# Reviewing a minibinder for an MmcQ/YjbR family protein

The target is an MmcQ/YjbR family DNA-binding protein, or possibly one domain of it. Its binding site spans strands and loops rich in aromatic residues and methionines, bordered by lysines and arginines.

Target sequence: MDVERARKFLLSLPHAVETMQWGDNLVYWVGDKAIGGKMFTLIDLGEGLSKGVAMYSAGPERYAELLEREGLLPAPYMARIHWLAVERWSALRNSEWEDELRGAHAITFAKLPKRTREVLTLPVKQQEKLIAERRKLLADKPKKPRTRKA

Starting binder, a helical protein of 91 residues: SEEIEKEKERFLEELKEKFEKLEKAFEDDPNSEEFKEALKDFIEFAMDFLERFESEMDYEDYNDVFDMLAEAGFYARKYVDLDEFEDVILQ

Co-folded model of the target and the binder:
């Protein structure tokens, strides 16, 4: 597994959205953030949030078992919500990567608000219209953005 | 629920206050014990916030929390023992 192969797989998952945020991180969401999408995976490109190459939502049922594997550890800041970090691409075989990332997507999709899941069943053009409308509403909110000092 | 949303917003406000204290302690003296204590306090509160409220976070909440965490991590990497910092953030 490598960055480009992982990106291709993640973007093949239903409703997957990729952003670059919080330093050099590729962040993956189930659904657009404007309609209540939730984060399920992050690829750390070097100076990101993760320890190692990626972190993902493992869920409460498999978290402790997966931690016994070499190269898997608690995700920085997110251990208490059962995210795992992966130290290197070789820690999992390609099929295991796909199984784990598909699992993270499934766990996250199940946690989406019912309203968000209903939007995701609409035709793509209807979704795009709702996303555009919600982005306008969010842009009109008076909120001071924080700036990165480094 | 609306009560959970109000509680989340109250805790998020407290998290922002802890971050401002951390920023001030950093600017005053990043080698001080006051900075190190403010950093640990902020990060532990952020991890508790995520544990309690991640399911209720909207897009702006994600940006606010993770922007602050990214800055705090940057401060820590320059001035705090890496092993001690990792012990805090991997819990």
């Amino acid at each position: 597994m490598d960055v480009e192969r992982a990106r291709k797989f993640l973007l093949s998952l239903p409703h997957a959205v990729e952003t670059m945020q919080w330093g050099d991180n590729l962040v993956y969401w189930v659904g657009d953030k404007a309609i209540g999408g939730k984060m399920f995976t992050l690829i750390d490109l070097g100076e990101g949030l993760s320890k190692g190459v990626a972190m993902y939502s493992a869920g409460p049922e498999r978290y402790a078992e997966l931690l016994e594997r070499e190269g898997l550890l608690p995700a920085p800041y997110m251990a208490r919500i059962h995210w795992l970090a992966v130290e290197r691409w070789s820690a999992l075989r390609n099929s295991e990567w796909e199984d784990e990332l598909r699992g993270a997507h499934a766990i996250t999709f199940a946690k989406l608000p019912k309203r968000t899941r209903e939007v995701l069943t609409l035709p793509v053009k209807q979704q795009e219209k709702l996303i555009a409308e919600r982005r306008k509403l969010l842009a009109d909110k008076p909120k001071k953005p924080r700036t990165r000092k480094a | 629920s609306e009560e959970i949303e109000k509680e989340k917003e109250r805790f998020l406000e407290e998290l922002k206050e802890k971050f401002e204290k951390l920023e001030k302690a950093f600017e005053d003296d990043p080698n001080s014990e006051e900075f190190k204590e403010a950093l640990k306090d902020f990060i532990e509160f952020a991890m508790d916030f995520l544990e309690r409220f991640e399911s209720e976070m909207d897009y702006e909440d994600y940006n606010d929390v993770f922007d602050m965490l990214a800055e705090a991590g940057f401060y820590a990497r320059k001035y705090v023992d890496l092993d001690e910092f990792e012990d805090v953030i991997l819990q």

All structures here are computed, and each change is judged by how a model rates the predicted interface, with nothing measured.

Initially, the binder's second helix lies against target Tyr77, Arg80 and Ile81, its third crosses target Trp22 and Met39, and its fourth meets target Pro74 and Pro76. Every change is made in the binder, on the template, meaning the best design so far.

## The hydrophobic patch and its margins

The first design puts phenylalanine in place of Glu54 and aspartate in place of Asn63, for a predicted gain. Glu54 touches target Ile81 and hydrogen-bonds through its backbone to Lys38, whereas the ring nestles among target Met39, Met78, Ile81 and Trp83, probably a better chemical match. Asp63 keeps the hydrogen bond to target Gln21, adds one to Trp22 and pairs with Lys33. Either change could be responsible, and both enter the template.

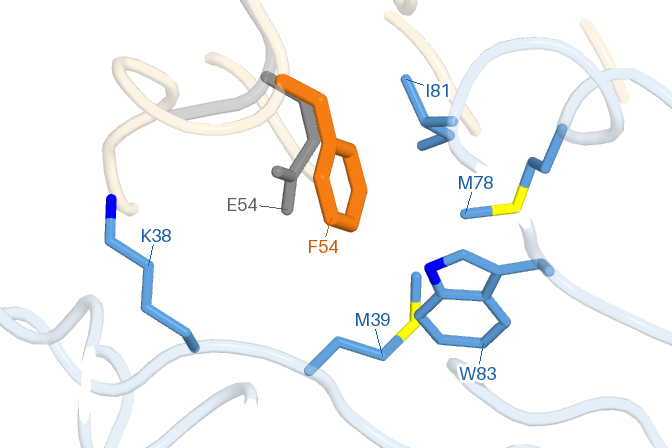
Phenylalanine in place of Glu54 near target Met39, Met78, Ile81 and Trp83, with the old side chain gray, the new orange and target residues blue. Here and below, any dashes link polar atoms that lie close in one sampled model; the text goes by what most predictions agree on, which may be fewer bonds.

Lysine in place of Glu20, glutamate in place of Leu50, methionine in place of Glu56 and valine in place of Gln91 bring a large predicted loss. The model cannot place this binder reliably, so its contacts are unknown. Of these positions, only Leu50 rests firmly on the target in the template, at Tyr77, and burying a charge there may be costly. The template stands.

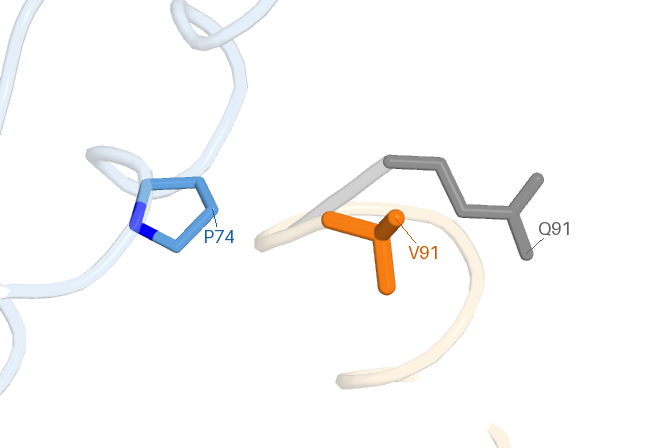
Valine in place of Gln91 near target Pro74, with the variant overlaid on the template's pose.

With aspartate in place of Glu51, tryptophan in place of Phe54 and asparagine in place of Glu71, the prediction hardly moves, and the template stays. Tryptophan meets the same hydrophobic residues as phenylalanine, suggesting room for a larger ring. Asp51 still lies against target Arg80, and binder position 71 remains peripheral.

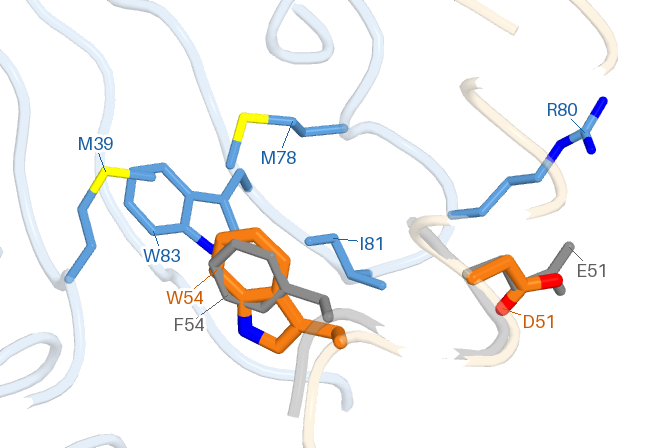
Tryptophan in place of Phe54 and aspartate in place of Glu51, beside target Met39, Met78, Arg80, Ile81 and Trp83.

A design with aspartate in place of Lys24, arginine in place of Glu56 and lysine in place of Leu90 is less likely to bind, by the model, and is dropped. Leu90 rests on target Leu73, Pro74 and Pro76, while lysine only grazes Pro74 and Ala79. Since the other positions have little or no contact, lost nonpolar packing is the likeliest cause.

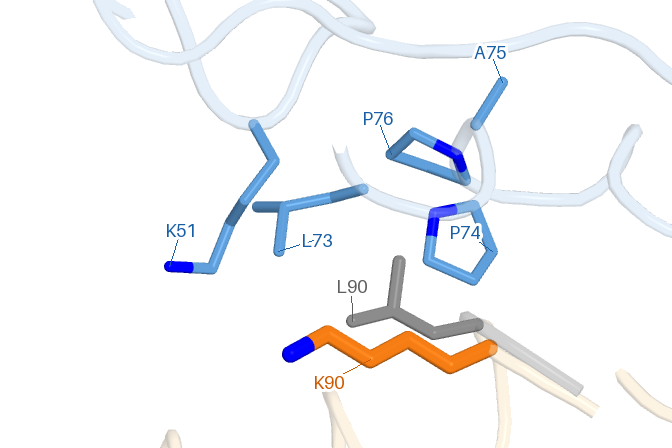
Lysine in place of Leu90, near target Leu73, Pro74 and Pro76.

## Around target Lys38, Met39 and Trp22

Aspartate in place of Ser55, glycine in place of Asp67 and glutamate in place of Leu82 yield a predicted gain, and all are carried forward. Asp55 retains the backbone hydrogen bond to target Lys38 and adds a salt bridge to Lys111. Binder position 67 still only brushes target Trp22, and position 82 has no stable contact. Elsewhere, binder Glu51 pairs with target Arg80. The charge pairs may help, though no change is isolated.

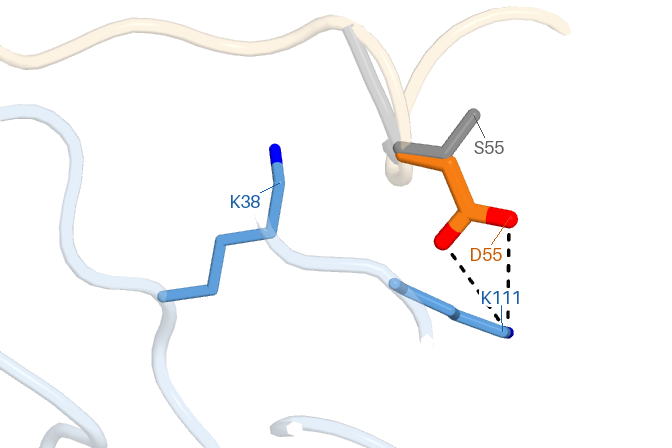
Aspartate in place of Ser55, with target Lys38 and Lys111.

Next come alanine in place of Phe66, glutamine in place of Glu71, glutamate in place of Tyr75 and histidine in place of Leu90. The model finds this design far less likely to bind, and it is set aside. Phe66 spans target Trp22, Met39, Leu49 and Met78, but alanine reaches only Trp22. His90 stays against target Pro76 and hydrogen-bonds to the Pro74 backbone, while the other changed residues make no lasting contact. Reduced hydrophobic bulk at binder positions 66 and 90 is a plausible cause.

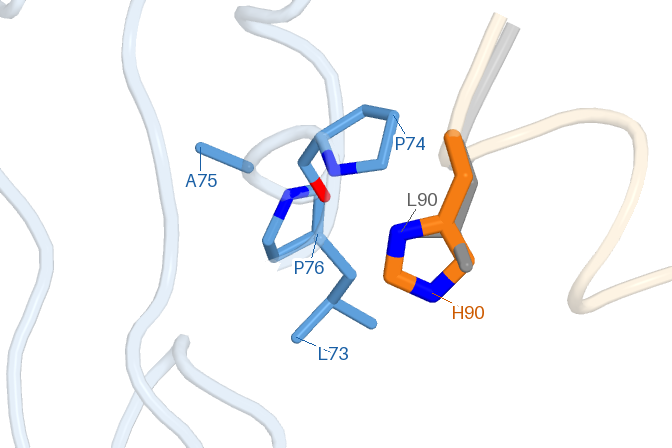
Histidine in place of Leu90, beside target Leu73, Pro74, Ala75 and Pro76.

Combining valine in place of Leu50, aspartate in place of Tyr62 and leucine in place of Phe66 gives a large predicted loss, leaving the template unchanged. Tyr62 lies against target Trp22, Trp29 and Met39 and hydrogen-bonds to the Met39 backbone. Aspartate does none of this. Leu66 keeps target Trp22 and Met39, and Val50 shifts from target Tyr77 to Ile81. The missing tyrosine is the leading suspect, although all three side chains shrink.

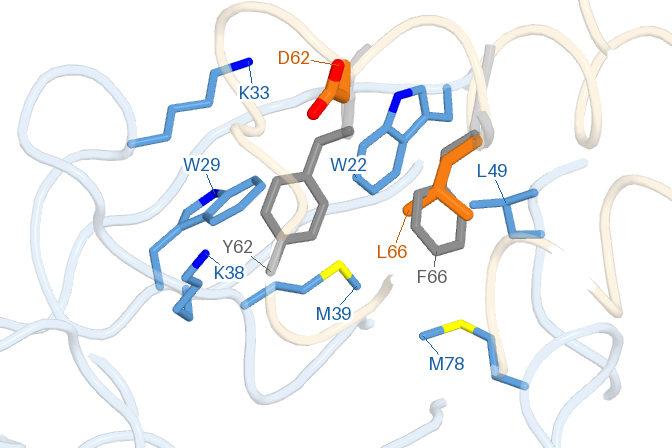
Leucine in place of Phe66 and aspartate in place of Tyr62, near target Trp22, Trp29, Met39, Leu49 and Met78.

Valine in place of Ile43, proline in place of Asp55 and arginine in place of Tyr75 leave predicted binding about level and are not adopted. Val43 still meets target Tyr77, and Arg75 finds no steady partner. Proline preserves the backbone bond to target Lys38 without the Lys111 salt bridge. That bridge may be dispensable, or offset by a new one between binder Glu82 and target Lys51.

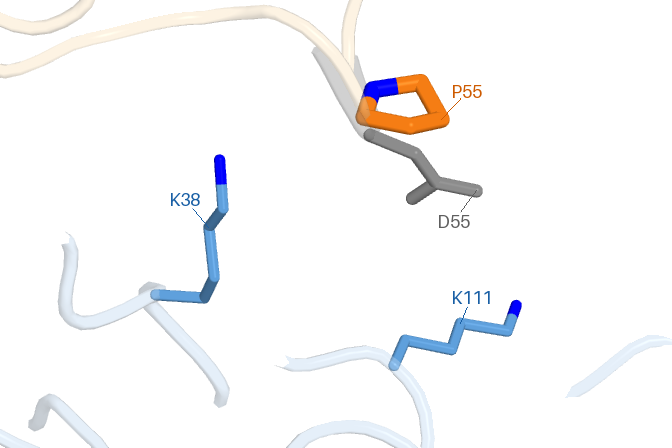
Proline in place of Asp55, with target Lys38 and Lys111.

With phenylalanine in place of Ile43 and aspartate in place of Phe54, the design is less likely to bind, by the model, so the template holds. Phe43 keeps contact with target Tyr77, though binder Leu50 loses it. Asp54 gives up target Met39, Met78 and Trp83, reverting to the contacts of the original glutamate. This patch seems poorly suited to a carboxylate.

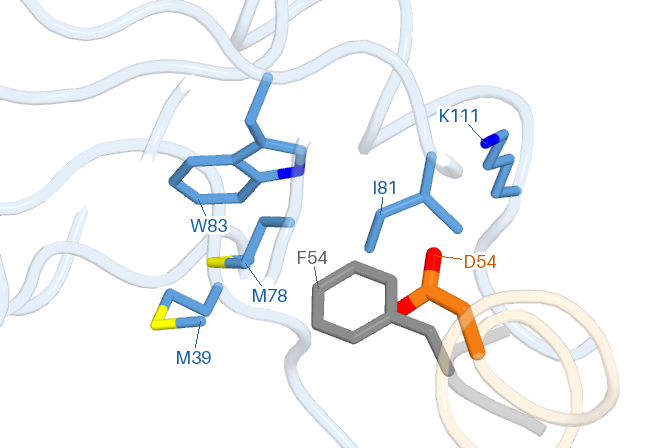
Aspartate in place of Phe54, near target Met39, Met78, Ile81 and Trp83.

## The basic rim

Isoleucine in place of Leu50, alanine in place of Glu51 and tyrosine in place of Asp63 make little predicted difference, and none is kept. Ile50 moves from target Tyr77 to Ile81, and Ala51 touches target Arg80 without a salt bridge. Tyr63 trades polar bonds to target Gln21, Trp22 and Lys33 for contact with Lys143. Those bonds appear replaceable, which points tentatively to Phe54 as the source of the first gain.

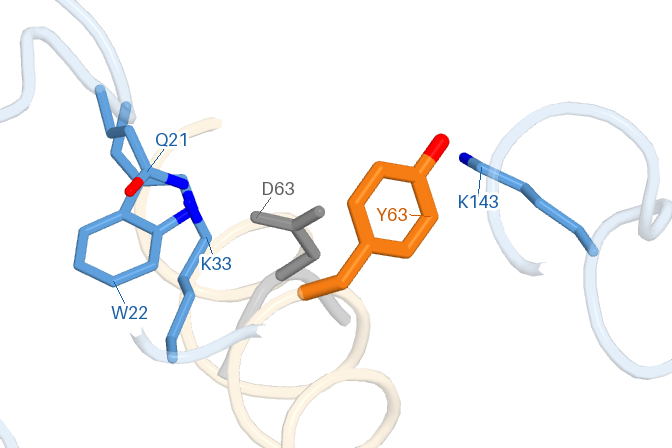
Tyrosine in place of Asp63, with target Gln21, Trp22, Lys33 and Lys143.

A design carrying serine in place of Tyr59 and phenylalanine in place of Tyr75 is about as likely to bind, by the model, as the template, which remains. Serine keeps target Lys33 but loses Leu138, and Phe75 merely skims target Arg148. A ring at binder position 59 looks unnecessary.

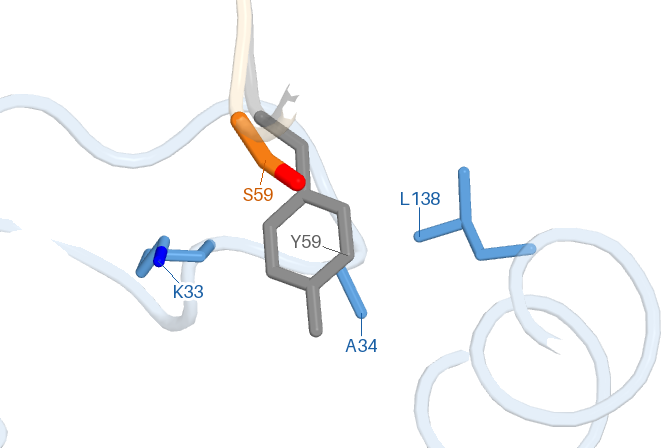
Serine in place of Tyr59, near target Lys33, Ala34 and Leu138.

Tryptophan in place of Asp64 and tyrosine in place of Phe66 produce neither a predicted gain nor a loss, and are not retained. Tyr66 covers the same target residues as phenylalanine, so its hydroxyl seems tolerated. Where Asp64 scarcely reaches target Arg146, tryptophan leans on Lys144 and Pro145, without evident benefit.

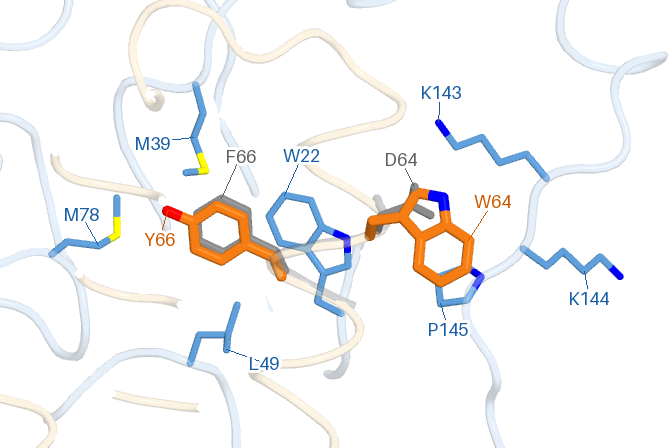
Tyrosine in place of Phe66 and tryptophan in place of Asp64, with target Trp22, Met39, Met78, Lys144 and Pro145.

## Target Tyr77, the Leu49 loop and the wider interface

Phenylalanine in place of Leu69 and isoleucine in place of Gly73 result in a predicted loss and are discarded. Phe69 adds a backbone hydrogen bond to target Tyr77, and Ile73 presses on target Leu49 and Tyr77, where glycine makes little contact. However, binder Ile89 loses both its packing and its backbone pairing with Tyr77. The added bulk may displace an arrangement worth more than the new contacts.

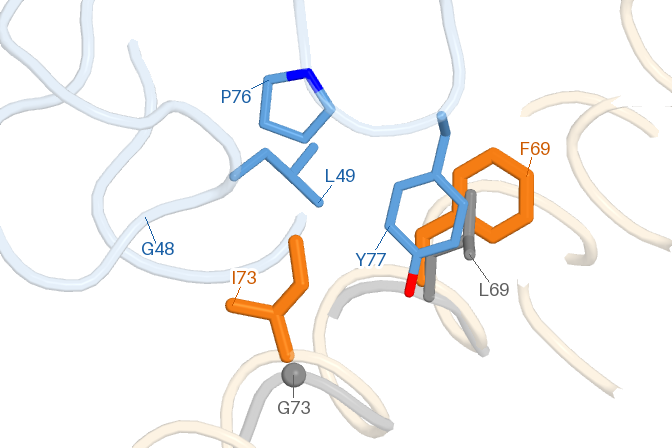
Phenylalanine in place of Leu69 and isoleucine in place of Gly73, beside target Gly48, Leu49, Pro76 and Tyr77.

Isoleucine in place of Glu51, tryptophan in place of Phe54, leucine in place of Ala70 and valine in place of Arg77 make binding less likely, by the model. The template stays. Ile51 cannot form the salt bridge to target Arg80, and Val77 loses the hydrogen bond to the target's Glu47 backbone. Trp54 keeps its patch and Leu70 adds target Leu49, but binder Tyr62 parts from target Met39. Since tryptophan at 54 and an uncharged residue at 51 are tolerated in other designs, suspicion falls on positions 70 and 77, or the combination.

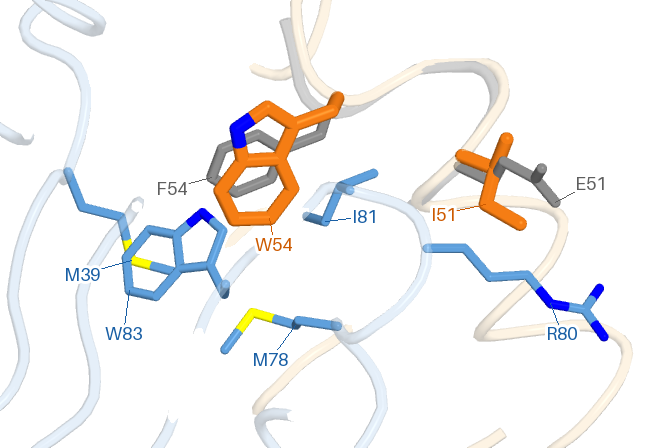
Tryptophan in place of Phe54 and isoleucine in place of Glu51, with target Met39, Met78, Arg80, Ile81 and Trp83.

Aspartate in place of Ile43, glutamate in place of Tyr59, threonine in place of Gly73 and tryptophan in place of Tyr75 give a predicted gain, and this design becomes the template. Asp43 adds a hydrogen bond to the existing contact with target Tyr77. Glu59 keeps target Lys33 and Leu138 and gains a salt bridge to Arg135. Thr73 touches the target only lightly, and Trp75 has no steady contact. The new polar bonds may contribute, including those from binder Arg77 to the target's Ser50 backbone and binder Glu82 to target Lys51.

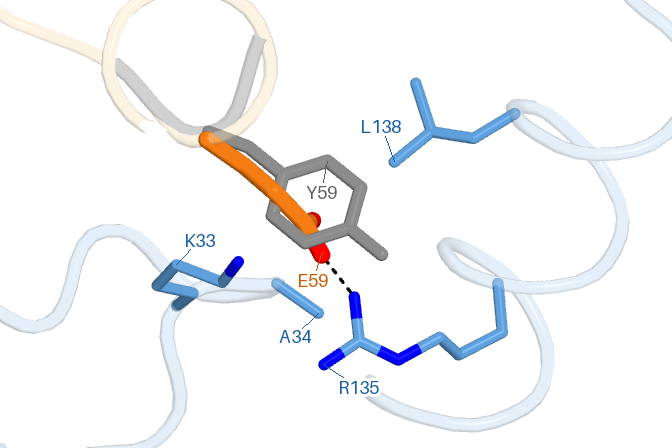
Glutamate in place of Tyr59, with target Lys33, Ala34, Arg135 and Leu138.

With lysine in place of Glu23, leucine in place of Phe54 and asparagine in place of Phe74, predicted binding holds steady, as does the template. Leucine keeps target Met78 and Ile81 while losing Met39 and Trp83, so partial hydrophobic coverage may suffice. Binder positions 23 and 74 give up contacts with the target's tail at no apparent cost.

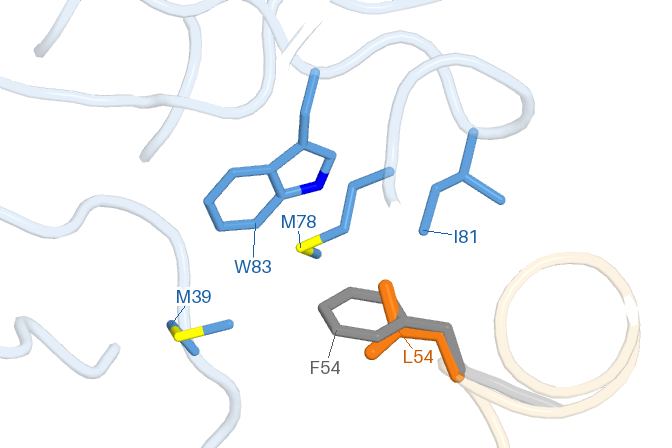
Leucine in place of Phe54, near target Met39, Met78, Ile81 and Trp83.

Aspartate in place of Glu51, isoleucine in place of Glu59 and valine in place of Ile89 are roughly neutral in the model and are not carried forward. Val89 preserves the packing on target Pro76 and Tyr77 and the backbone pairing. Ile59 lies against target Lys33, Ala34 and Leu138. The salt bridges to target Arg80 and Arg135 disappear, arguing that neither is essential.

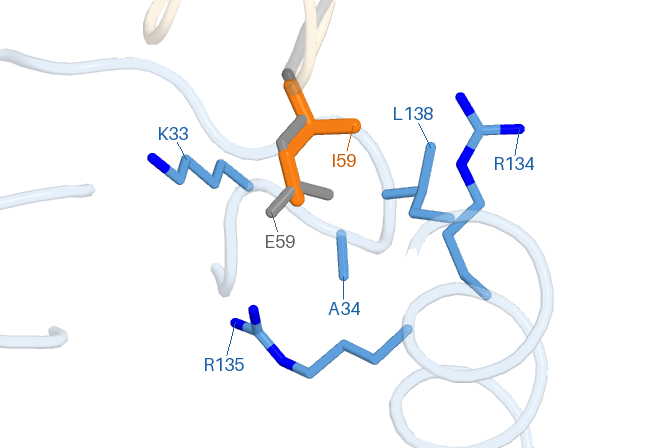
Isoleucine in place of Glu59, near target Lys33, Ala34, Arg135 and Leu138.

Methionine in place of Phe66 and methionine in place of Thr73 leave the design about as likely to bind, by the model, and the template is kept. Met66 retains only target Trp22, while Met73 settles against target Leu49, Pro76 and Tyr77, perhaps compensating. Alanine at 66 has the same reduced reach, so those lost contacts alone do not explain that earlier large loss.

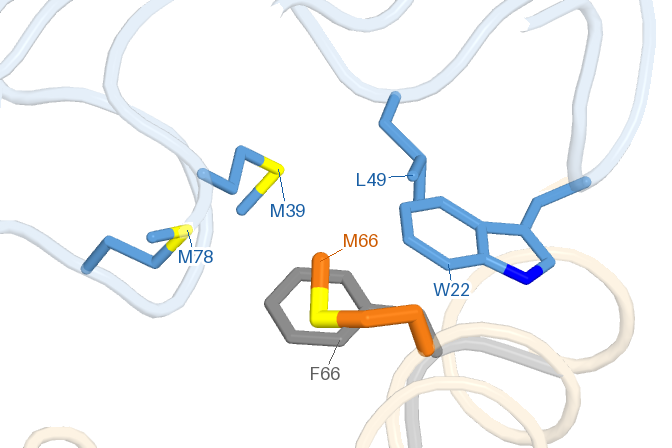
Methionine in place of Phe66, with target Trp22, Met39, Leu49 and Met78.

## The whole interface

The best design is the template that introduces Asp43, Glu59, Thr73 and Trp75 and inherits Phe54, Asp55, Asp63, Gly67 and Glu82. By the model, it is far more likely to bind than the starting binder.

Final sequence: SEEIEKEKERFLEELKEKFEKLEKAFEDDPNSEEFKEALKDFDEFAMDFLERFFDEMDEEDYDDVFGMLAEATFWARKYVDEDEFEDVILQ

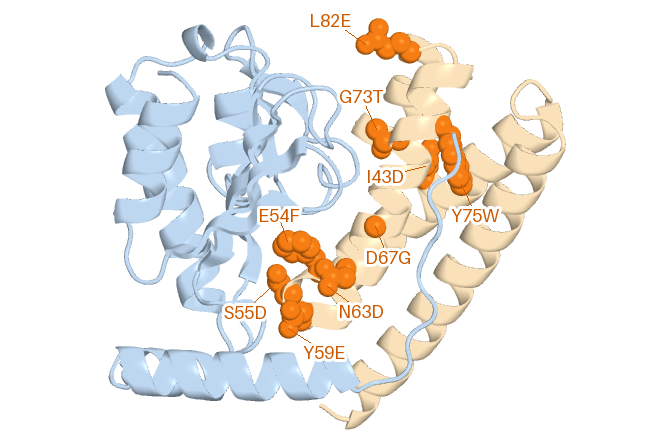
The final complex, with the target pale blue, the binder pale orange and side chains that differ from the start as orange spheres.

The predictions favor a hydrophobic center, although changes made in groups leave each residue's role an inference. Binder position 54 suits phenylalanine, leucine or, in one combination, tryptophan against target Met78 and Ile81. Binder Tyr62 is worth preserving against target Trp22, Trp29 and Met39, alongside phenylalanine or tyrosine at 66, or methionine when paired with Met73. Along target Pro74 to Tyr77, the model favors aliphatic residues at binder positions 50, 69, 89 and 90, with the backbone pairing from 89 intact.

Around this center, the favored designs offer acidic side chains to the basic rim, Asp43 to target Tyr77 and Arg77 to the backbone around target Gly48. Individual salt bridges from binder positions 51, 55, 59 and 63 appear replaceable. The predictions argue against charges at binder positions 50, 54, 62 and 90, alanine at 66, and enlarging 69 and 73 together.